# Varying a nanobody against the EthD protein

Target, the EthD protein from Pseudomonadota: MMIARWTCEAKFGMKSETLALHKEWAEQIGSQTDIDMSKSRIVTGSVGAKEAIIQDEFEIDNLAELDAFFNKIASIKMHADWGKKMGEVIVSGSTYWEVFRVVE

Starting nanobody, numbered sequentially along the chain: QVQLQESGGGLVQPGGSLRLSCAASGFTDGPYLEYWVRQAPEKGLEWVSTISDGGSDTYYADSVKGRFTVSRDNAKNTLYLQMNSLKPEDAAQYYCAKRDLSSLFGLRFYRGQGTQVTVSS

Co-folded model of the target and the binder:
């Protein structure tokens, strides 16, 4: 099992809007994918991590499933529209994906 | 300017072997998902194999598992596909691809022009 994690940094004063967009994505776009959104989570910085950092993560079985996920969301117009809104509230260039293997 | 260039295709008899290469140039440091796909005439793209950009994790379609091995040489920025025990159904145009995980939502995707593999007796 692996964890895919997307990280972004909210612009000053935009954290509530950024969090709302993450919830909107899960409800409107994530629900159209094969990813089990009931097992996803969103975390944000508290101690040792910047409070403006937001991370959204979900479970995948392997890297081929991750690629299929990216291909699926690329075909969904709502995801493109959501991306434009997200770009207005996050720090430019702050986003990145990471993939972790869960250690038994 | 980024480029992916496949090579190593050709004509081989059933049971034979070929090694495909994919030279990448102009790419920034990763992370990337790297993989091979193939397309037979008048068919859609079929996923063949995926490798992590560090090379430690490899995955294969059931139709090629045990016969194909994906690998990469990080110093040369080159992706390989070793194809053994080739069957007529493996005949296709083979493409390497990279998905840029640093891009917004992983949407940036690059594919080369492909190299042809023909399997006939």
């Amino acid at each position: 099992m692996m964890i895919a994690r997307w990280t972004c940094e909210a612009k000053f004063g935009m954290k509530s809007e950024t969090l709302a967009l993450h919830k909107e994505w899960a409800e409107q776009i994530g629900s159209q994918t094969d990813i089990d959104m009931s097992k996803s989570r969103i975390v944000t910085g508290s101690v040792g991590a910047k409070e403006a950092i937001i991370q959204d993560e979900f479970e995948i079985d392997n890297l081929a499933e991750l690629d299929a996920f990216f291909n699926k969301i690329a075909s969904i117009k709502m995801h493109a529209d959501w991306g434009k809104k997200m770009g207005e509230v996050i720090v430019s260039g702050s986003t990145y994906w990471e993939v972790f293997r869960v250690v038994e | 300017q980024v480029q992916l260039q496949e090579s190593g295709g050709g004509l081989v008899q059933p049971g034979g072997s070929l090694r495909l290469s994919c030279a990448a140039s102009g790419f920034t440091d990763g992370p990337y998902l790297e993989y091979w796909v193939r397309q037979a005439p008048e068919k859609g793209l079929e996923w063949v194999s995926t490798i992590s950009d560090g090379g430690s994790d490899t995955y294969y379609a059931d139709s090629v598992k045990g016969r194909f091995t994906v690998s990469r040489d990080n110093a040369k920025n080159t992706l390989y596909l070793q194809m053994n025990s080739l069957k007529p159904e493996d005949a296709a145009q083979y493409y390497c691809a990279k998905r840029d995980l640093s891009s917004l939502f992983g949407l940036r995707f690059y594919r080369g022009q492909g190299t042809q593999v023909t399997v006939s007796s």

All structures and effects on binding described here were computed, not measured, and are best read as plausible guesses.

## 1. R99→F and L101→F

Against the target, the candidate with R99→F and L101→F was predicted to perform worse than its parent, the starting nanobody. In the binder's CDR3 loop, R99 had formed a salt bridge with target D67 and a hydrogen bond to target N71, while both R99 and L101 rested against target F70. Phenylalanine can make neither polar bond, which may explain the loss. However, the candidate could not be placed reliably, and neither mutation was isolated. Both were dropped.

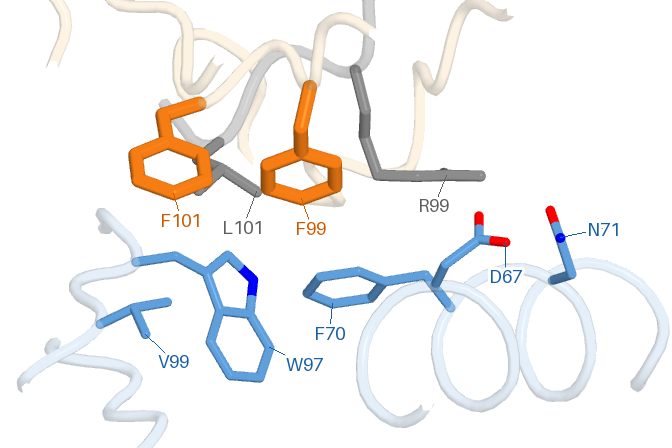
Binder R99→F and L101→F, with old side chains in gray, new ones in orange, and target D67, F70, N71, W97 and V99 in blue. Throughout, dashed lines are the polar contacts of just the one model drawn; the text follows the consensus of the predictions, so the two can differ.

## 2. Y35→F

Carrying Y35→F in CDR1, the binder was predicted to bind much like the parent. Removing the tyrosine hydroxyl cost a hydrogen bond to target D67, but the ring still lay against that residue. In this setting the bond apparently added little, and the parent was retained.

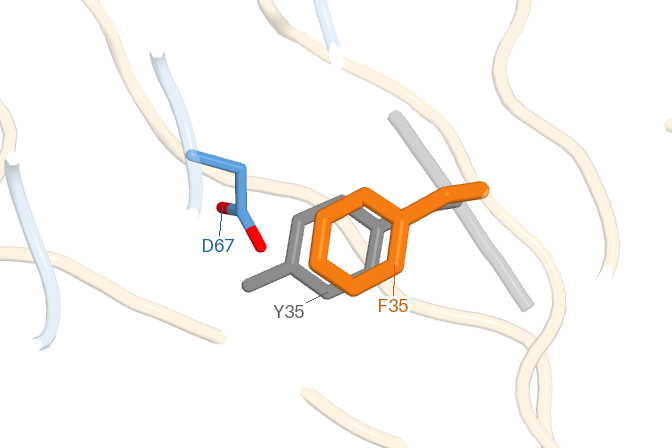
Binder Y35→F beside target D67.

## 3. F105→L

The F105→L mutation in CDR3 was thought to leave the binder about as able to bind the target as before. The parent's ring had touched target W6, H79, W82 and G83, a largely aromatic patch. No dependable pose emerged for the leucine candidate, but the tie suggested that an aromatic side chain was not essential here. The parent stayed unchanged.

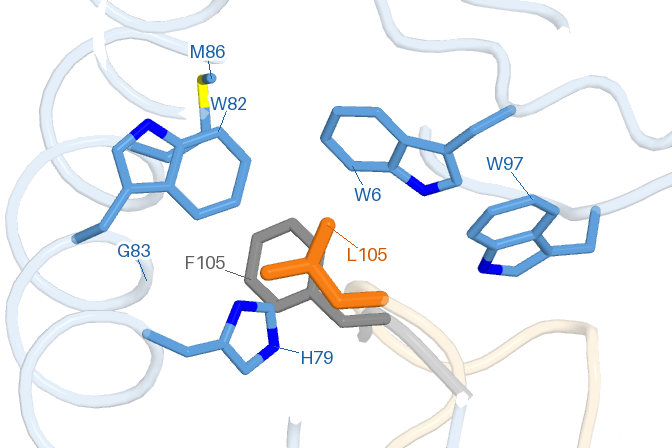
Binder F105→L with target W6, H79, W82, G83, M86 and W97.

## 4. S52→K and L104→F

Given S52→K and L104→F, the candidate was expected to fall short of the parent in binding the target. Binder S52 in CDR2 had only grazed target L63, and binder L104 in CDR3 had leaned on target T95. A long, charged lysine might sit poorly beside a leucine, but with two larger side chains and no trustworthy pose, the cause remained open. The pair was set aside.

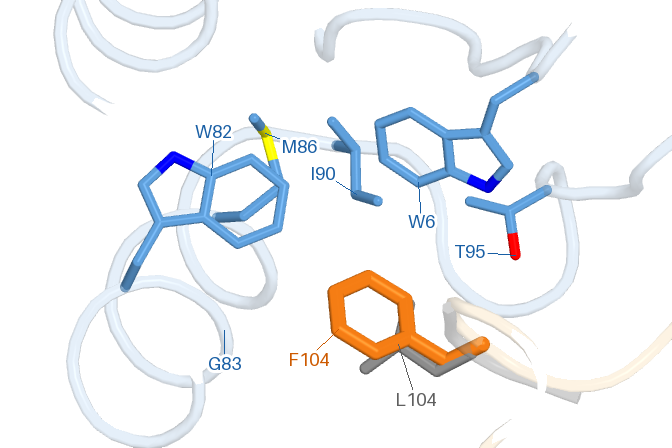
Binder L104→F with target W6, W82, G83, M86, I90 and T95.

## 5. P31→R and F105→P

At a quick look, P31→R with F105→P seemed to help predicted binding. In CDR1, P31 had scarcely reached target W97, whereas arginine lay against target Y96 and formed a salt bridge with target E98. In CDR3, P105 gave up the old ring's contacts with target W6 and W82, but sat against target A80 and G83 and made a backbone hydrogen bond to target H79.

The changes spread further. Binder L101 gained contact with target W97, binder L104 reached target W6, and binder S102 made a backbone hydrogen bond to target T95. Meanwhile, binder L33 lost contact with target L63, L66 and D67. The benefit could have come from the new charge pair, a resettled CDR3, or both. This candidate became the parent.

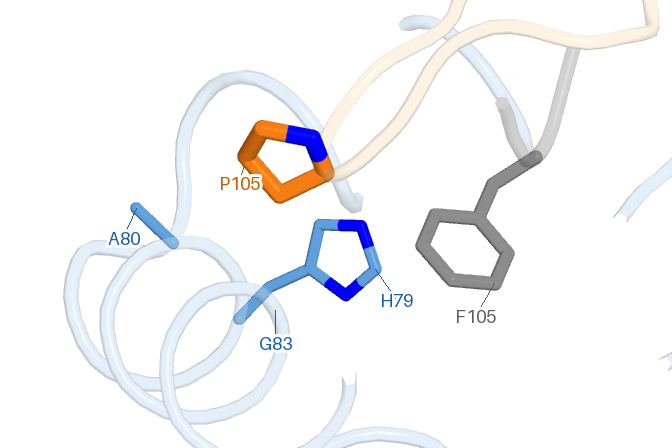
Binder F105→P near target H79, A80 and G83, with the old binder laid onto the new pose.

## 6. Y35→F

Against the target, the Y35→F candidate was computed to perform worse than the new parent. The mutation again removed the hydroxyl that bonded to target D67, and this time the pose was uncertain. Since the same mutation had been neutral in candidate 2, the bond may have mattered more in the rearranged interface. Tyrosine stayed.

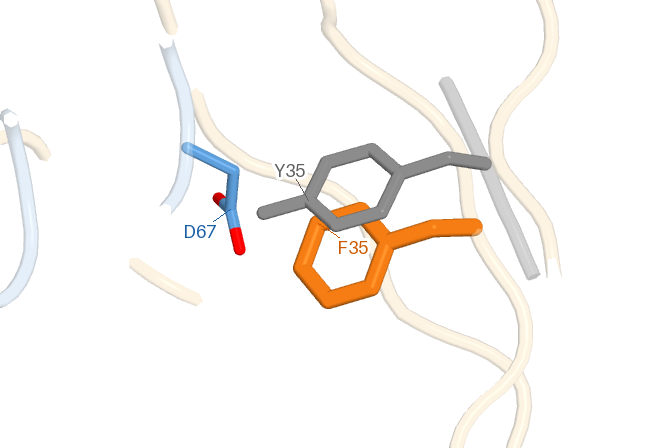
Binder Y35→F next to target D67.

## 7. L104→F

Carrying L104→F, the binder was predicted to bind far better than the parent. Leucine had touched target W6 and T95. Phenylalanine kept those contacts and extended to target W82, G83, M86 and I90. The larger ring probably filled this mostly hydrophobic pocket more completely, outweighing the loss of the backbone hydrogen bond from binder S102 to target T95.

The mutation was carried forward. It had also appeared in candidate 4, but alongside S52→K and on a different parent, so either difference could have masked its value.

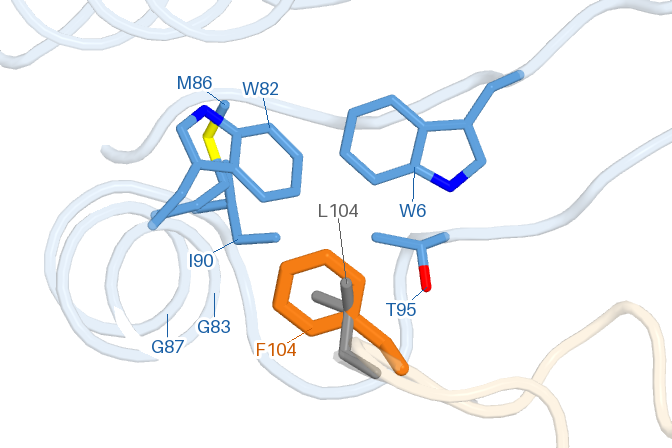
Binder L104→F among target W6, W82, G83, M86, G87, I90 and T95.

## 8. R31→Y and Y35→R

Together, R31→Y and Y35→R were thought to leave the binder far less able to bind the target. Binder Y31 found no stable contact to replace those with target Y96 and E98. Binder R35 turned the hydrogen bond to target D67 into a salt bridge, and contacts around target L63 shifted. Losing the link to target E98 and Y96 may have hurt, as may losing the ring at binder position 35. Neither mutation was kept.

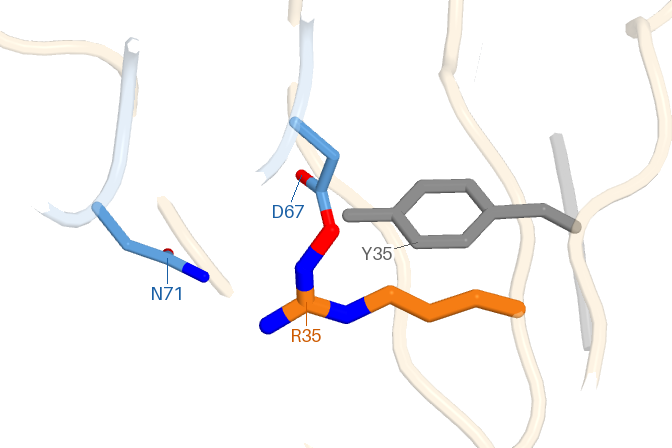
Binder Y35→R with target D67 and N71.

## 9. R99→H

Given R99→H, the candidate was expected to fall far short of the parent in binding the target. Arginine had engaged target D67, F70 and N71 along one helix. Histidine is shorter and mostly uncharged, so it probably could not do the same, although no reliable pose was available to check. This single mutation gave the clearest evidence for keeping binder R99.

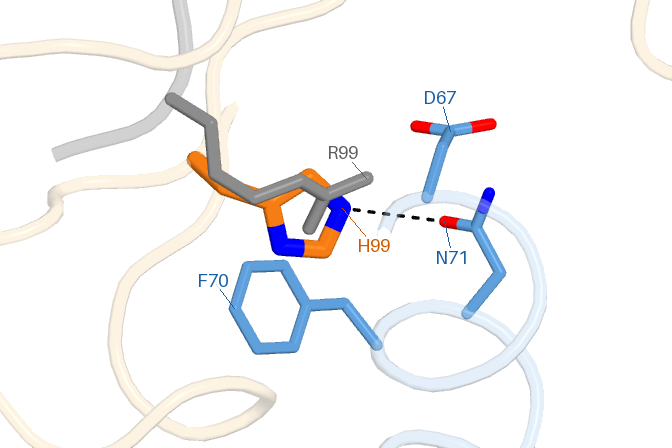
Binder R99→H with target D67, F70 and N71.

## 10. R31→H and L101→P

In brief, R31→H with L101→P seemed to hurt predicted binding badly. In the parent, L101 had nestled against target F70 and W97 and shared a backbone-to-backbone hydrogen bond with the latter. Proline restricts the backbone and lacks an amide hydrogen, so it may have disrupted that pairing. Histidine was also unlikely to preserve the salt bridge from binder R31 to target E98. The pose was unresolved and the two effects inseparable, and the parent was kept.

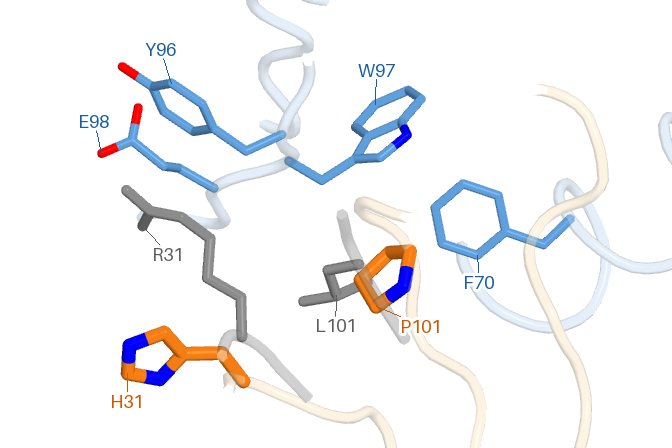
Binder L101→P and R31→H with target F70, Y96, W97 and E98.

## 11. L107→P

Against the target, the L107→P candidate was predicted to perform better than the parent. Both side chains at this CDR3 position touched target F70 and W97, while binder F104 traded contact with target W82 for G87. These small changes did not clearly explain the gain. Proline may have steadied the loop while preserving a nonpolar contact. This candidate became the parent.

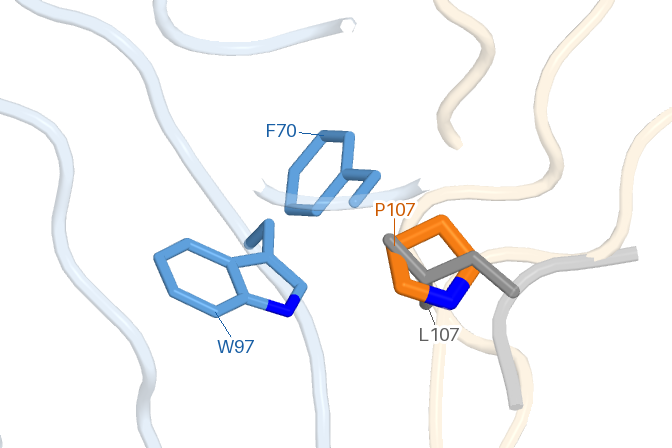
Binder L107→P beside target F70 and W97.

## 12. R31→Y and R99→K

Carrying R31→Y and R99→K, the binder was modelled as binding far worse than the parent. No convincing pose was found. Tyrosine removed the charge that had paired with target E98. Lysine kept a positive charge for target D67, but lacked the broad, flat tip that probably let arginine bond to target N71 as well. Either mutation could have been responsible, and both were discarded.

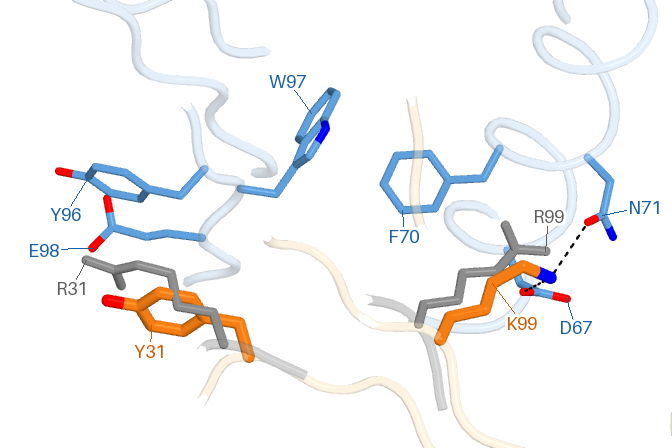
Binder R99→K and R31→Y with target D67, F70, N71, Y96, W97 and E98.

## 13. P105→Y

The P105→Y mutation was thought to leave the binder much less able to bind the target. The backbone hydrogen bond to target H79 survived, while the residue's packing moved from target H79 to G83. That shift hardly accounted for so large a drop. An aromatic residue had served as well as leucine here in the starting binder, but the loop now carrying F104 may have depended on proline's compact, constrained shape. Proline was retained.

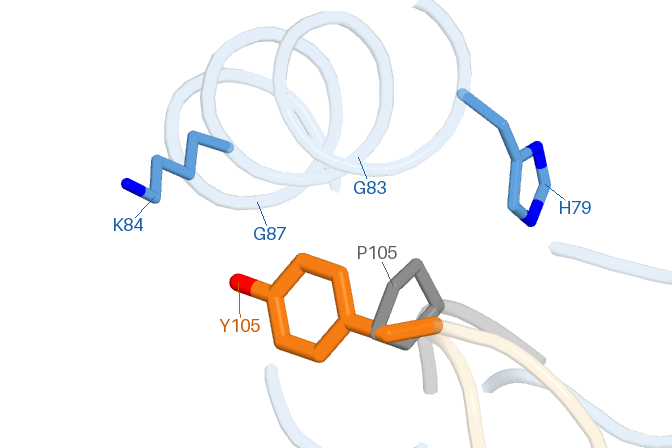
Binder P105→Y with target H79, G83, K84 and G87.

## 14. P107→H

Given P107→H, the candidate was expected to trail the parent by a wide margin in binding the target. Histidine still met target F70 and W97 and even added a hydrogen bond to the tryptophan. Binder F104 switched from target G87 back to W82, reversing the change seen in candidate 11. This fitted the idea that proline's effect on loop shape was worth more than an extra bond. The parent stood.

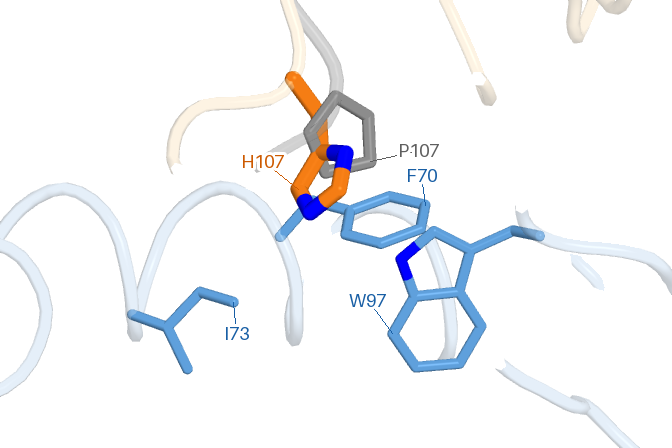
Binder P107→H with target F70, I73 and W97.

## 15. R99→G and S102→T

On a quick reading, R99→G with S102→T seemed to hurt predicted binding severely. Glycine kept none of arginine's contacts with target D67, F70 and N71, and binder Y35 also lost its hold on target D67. Threonine, like serine, only brushed target T95 and Y96. Together with candidate 9, this made the missing arginine the likelier cause, though the pair was not separated. Neither mutation went forward.

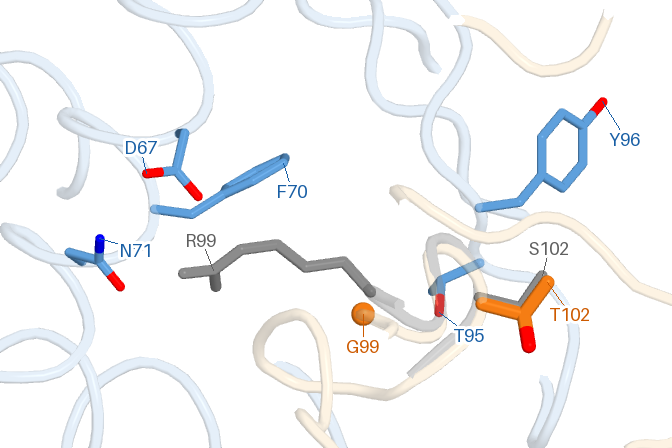
Binder R99→G and S102→T with target D67, F70, N71, T95 and Y96.

## 16. S102→N

Against the target, the S102→N candidate was predicted to perform roughly on par with the parent. Both small polar side chains made only glancing contact with target T95 and Y96. The salt bridge between binder R31 and target E98 disappeared without an evident penalty, a reason not to give that bond too much credit. Serine was retained.

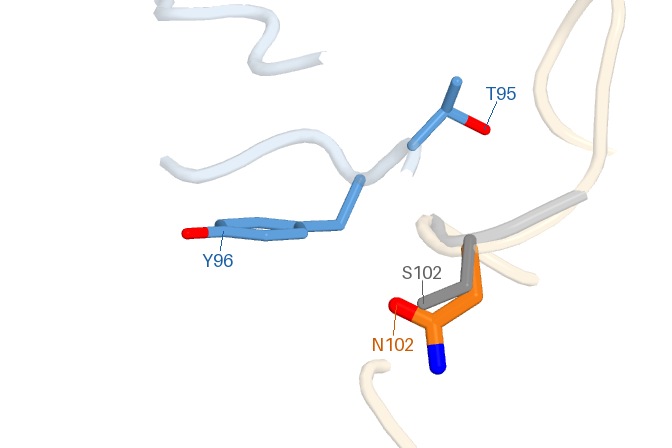
Binder S102→N beside target T95 and Y96.

## 17. Y35→K

Carrying Y35→K, the binder was computed to bind worse than the parent. Lysine stayed against target D67 and replaced the hydrogen bond with a salt bridge. That aspartate was already paired with binder R99, so another positive charge may have offered too little to offset the lost ring and the cost of shedding water. The mutation was dropped.

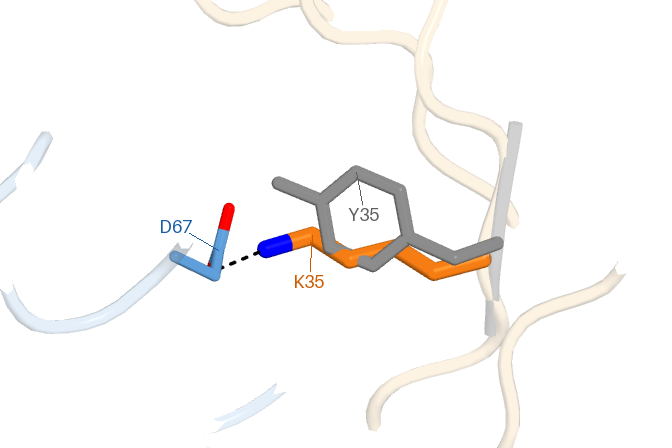
Binder Y35→K beside target D67.

## The resulting design

Candidate 11 ranked best overall. It carried P31→R, L104→F, F105→P and L107→P, had a confidently modelled interface, and was predicted to bind far better than the starting nanobody.

Final sequence: QVQLQESGGGLVQPGGSLRLSCAASGFTDGRYLEYWVRQAPEKGLEWVSTISDGGSDTYYADSVKGRFTVSRDNAKNTLYLQMNSLKPEDAAQYYCAKRDLSSFPGPRFYRGQGTQVTVSS

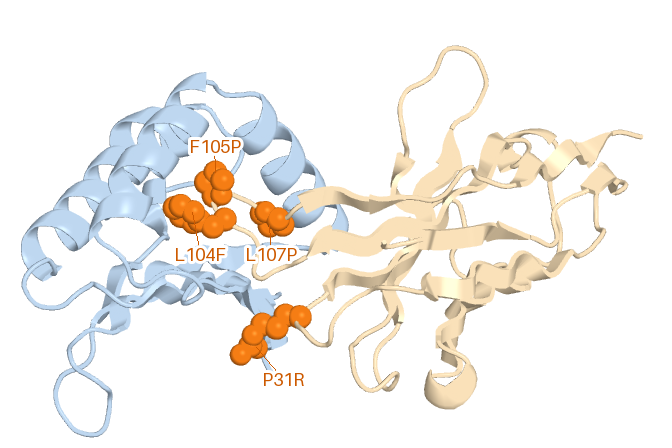
The final complex, with the target in pale blue, the binder in pale orange and the side chains that differ from the start as orange spheres.

## What this target wants from a binder

The predictions favored an interface carried largely by CDR3. Binder position 104 did best with a large aromatic side chain among target W6, M86 and I90. Proline was preferred at binder position 105, beside target H79, and at 107, against target F70 and W97. Binder L101 supplied nonpolar contact with that same aromatic pair and a backbone bond to target W97, though it was never varied alone.

On the polar side, the predictions favored arginine at binder position 99 and tyrosine at 35, both engaging target D67. Arginine at binder position 31 suited target Y96 and E98, although its contribution was never isolated. Binder W47, T50 and Y59 covered target L63, and binder D57 paired with target R101, but no alternatives were tried at these positions.

The predictions argued against replacing binder R99, putting a positive charge at binder position 35 or removing its hydroxyl in the later interface, and exchanging either CDR3 proline for a bulkier ring. An added salt bridge or hydrogen bond did not by itself improve predicted binding, and a mutation's value could change with the parent that carried it.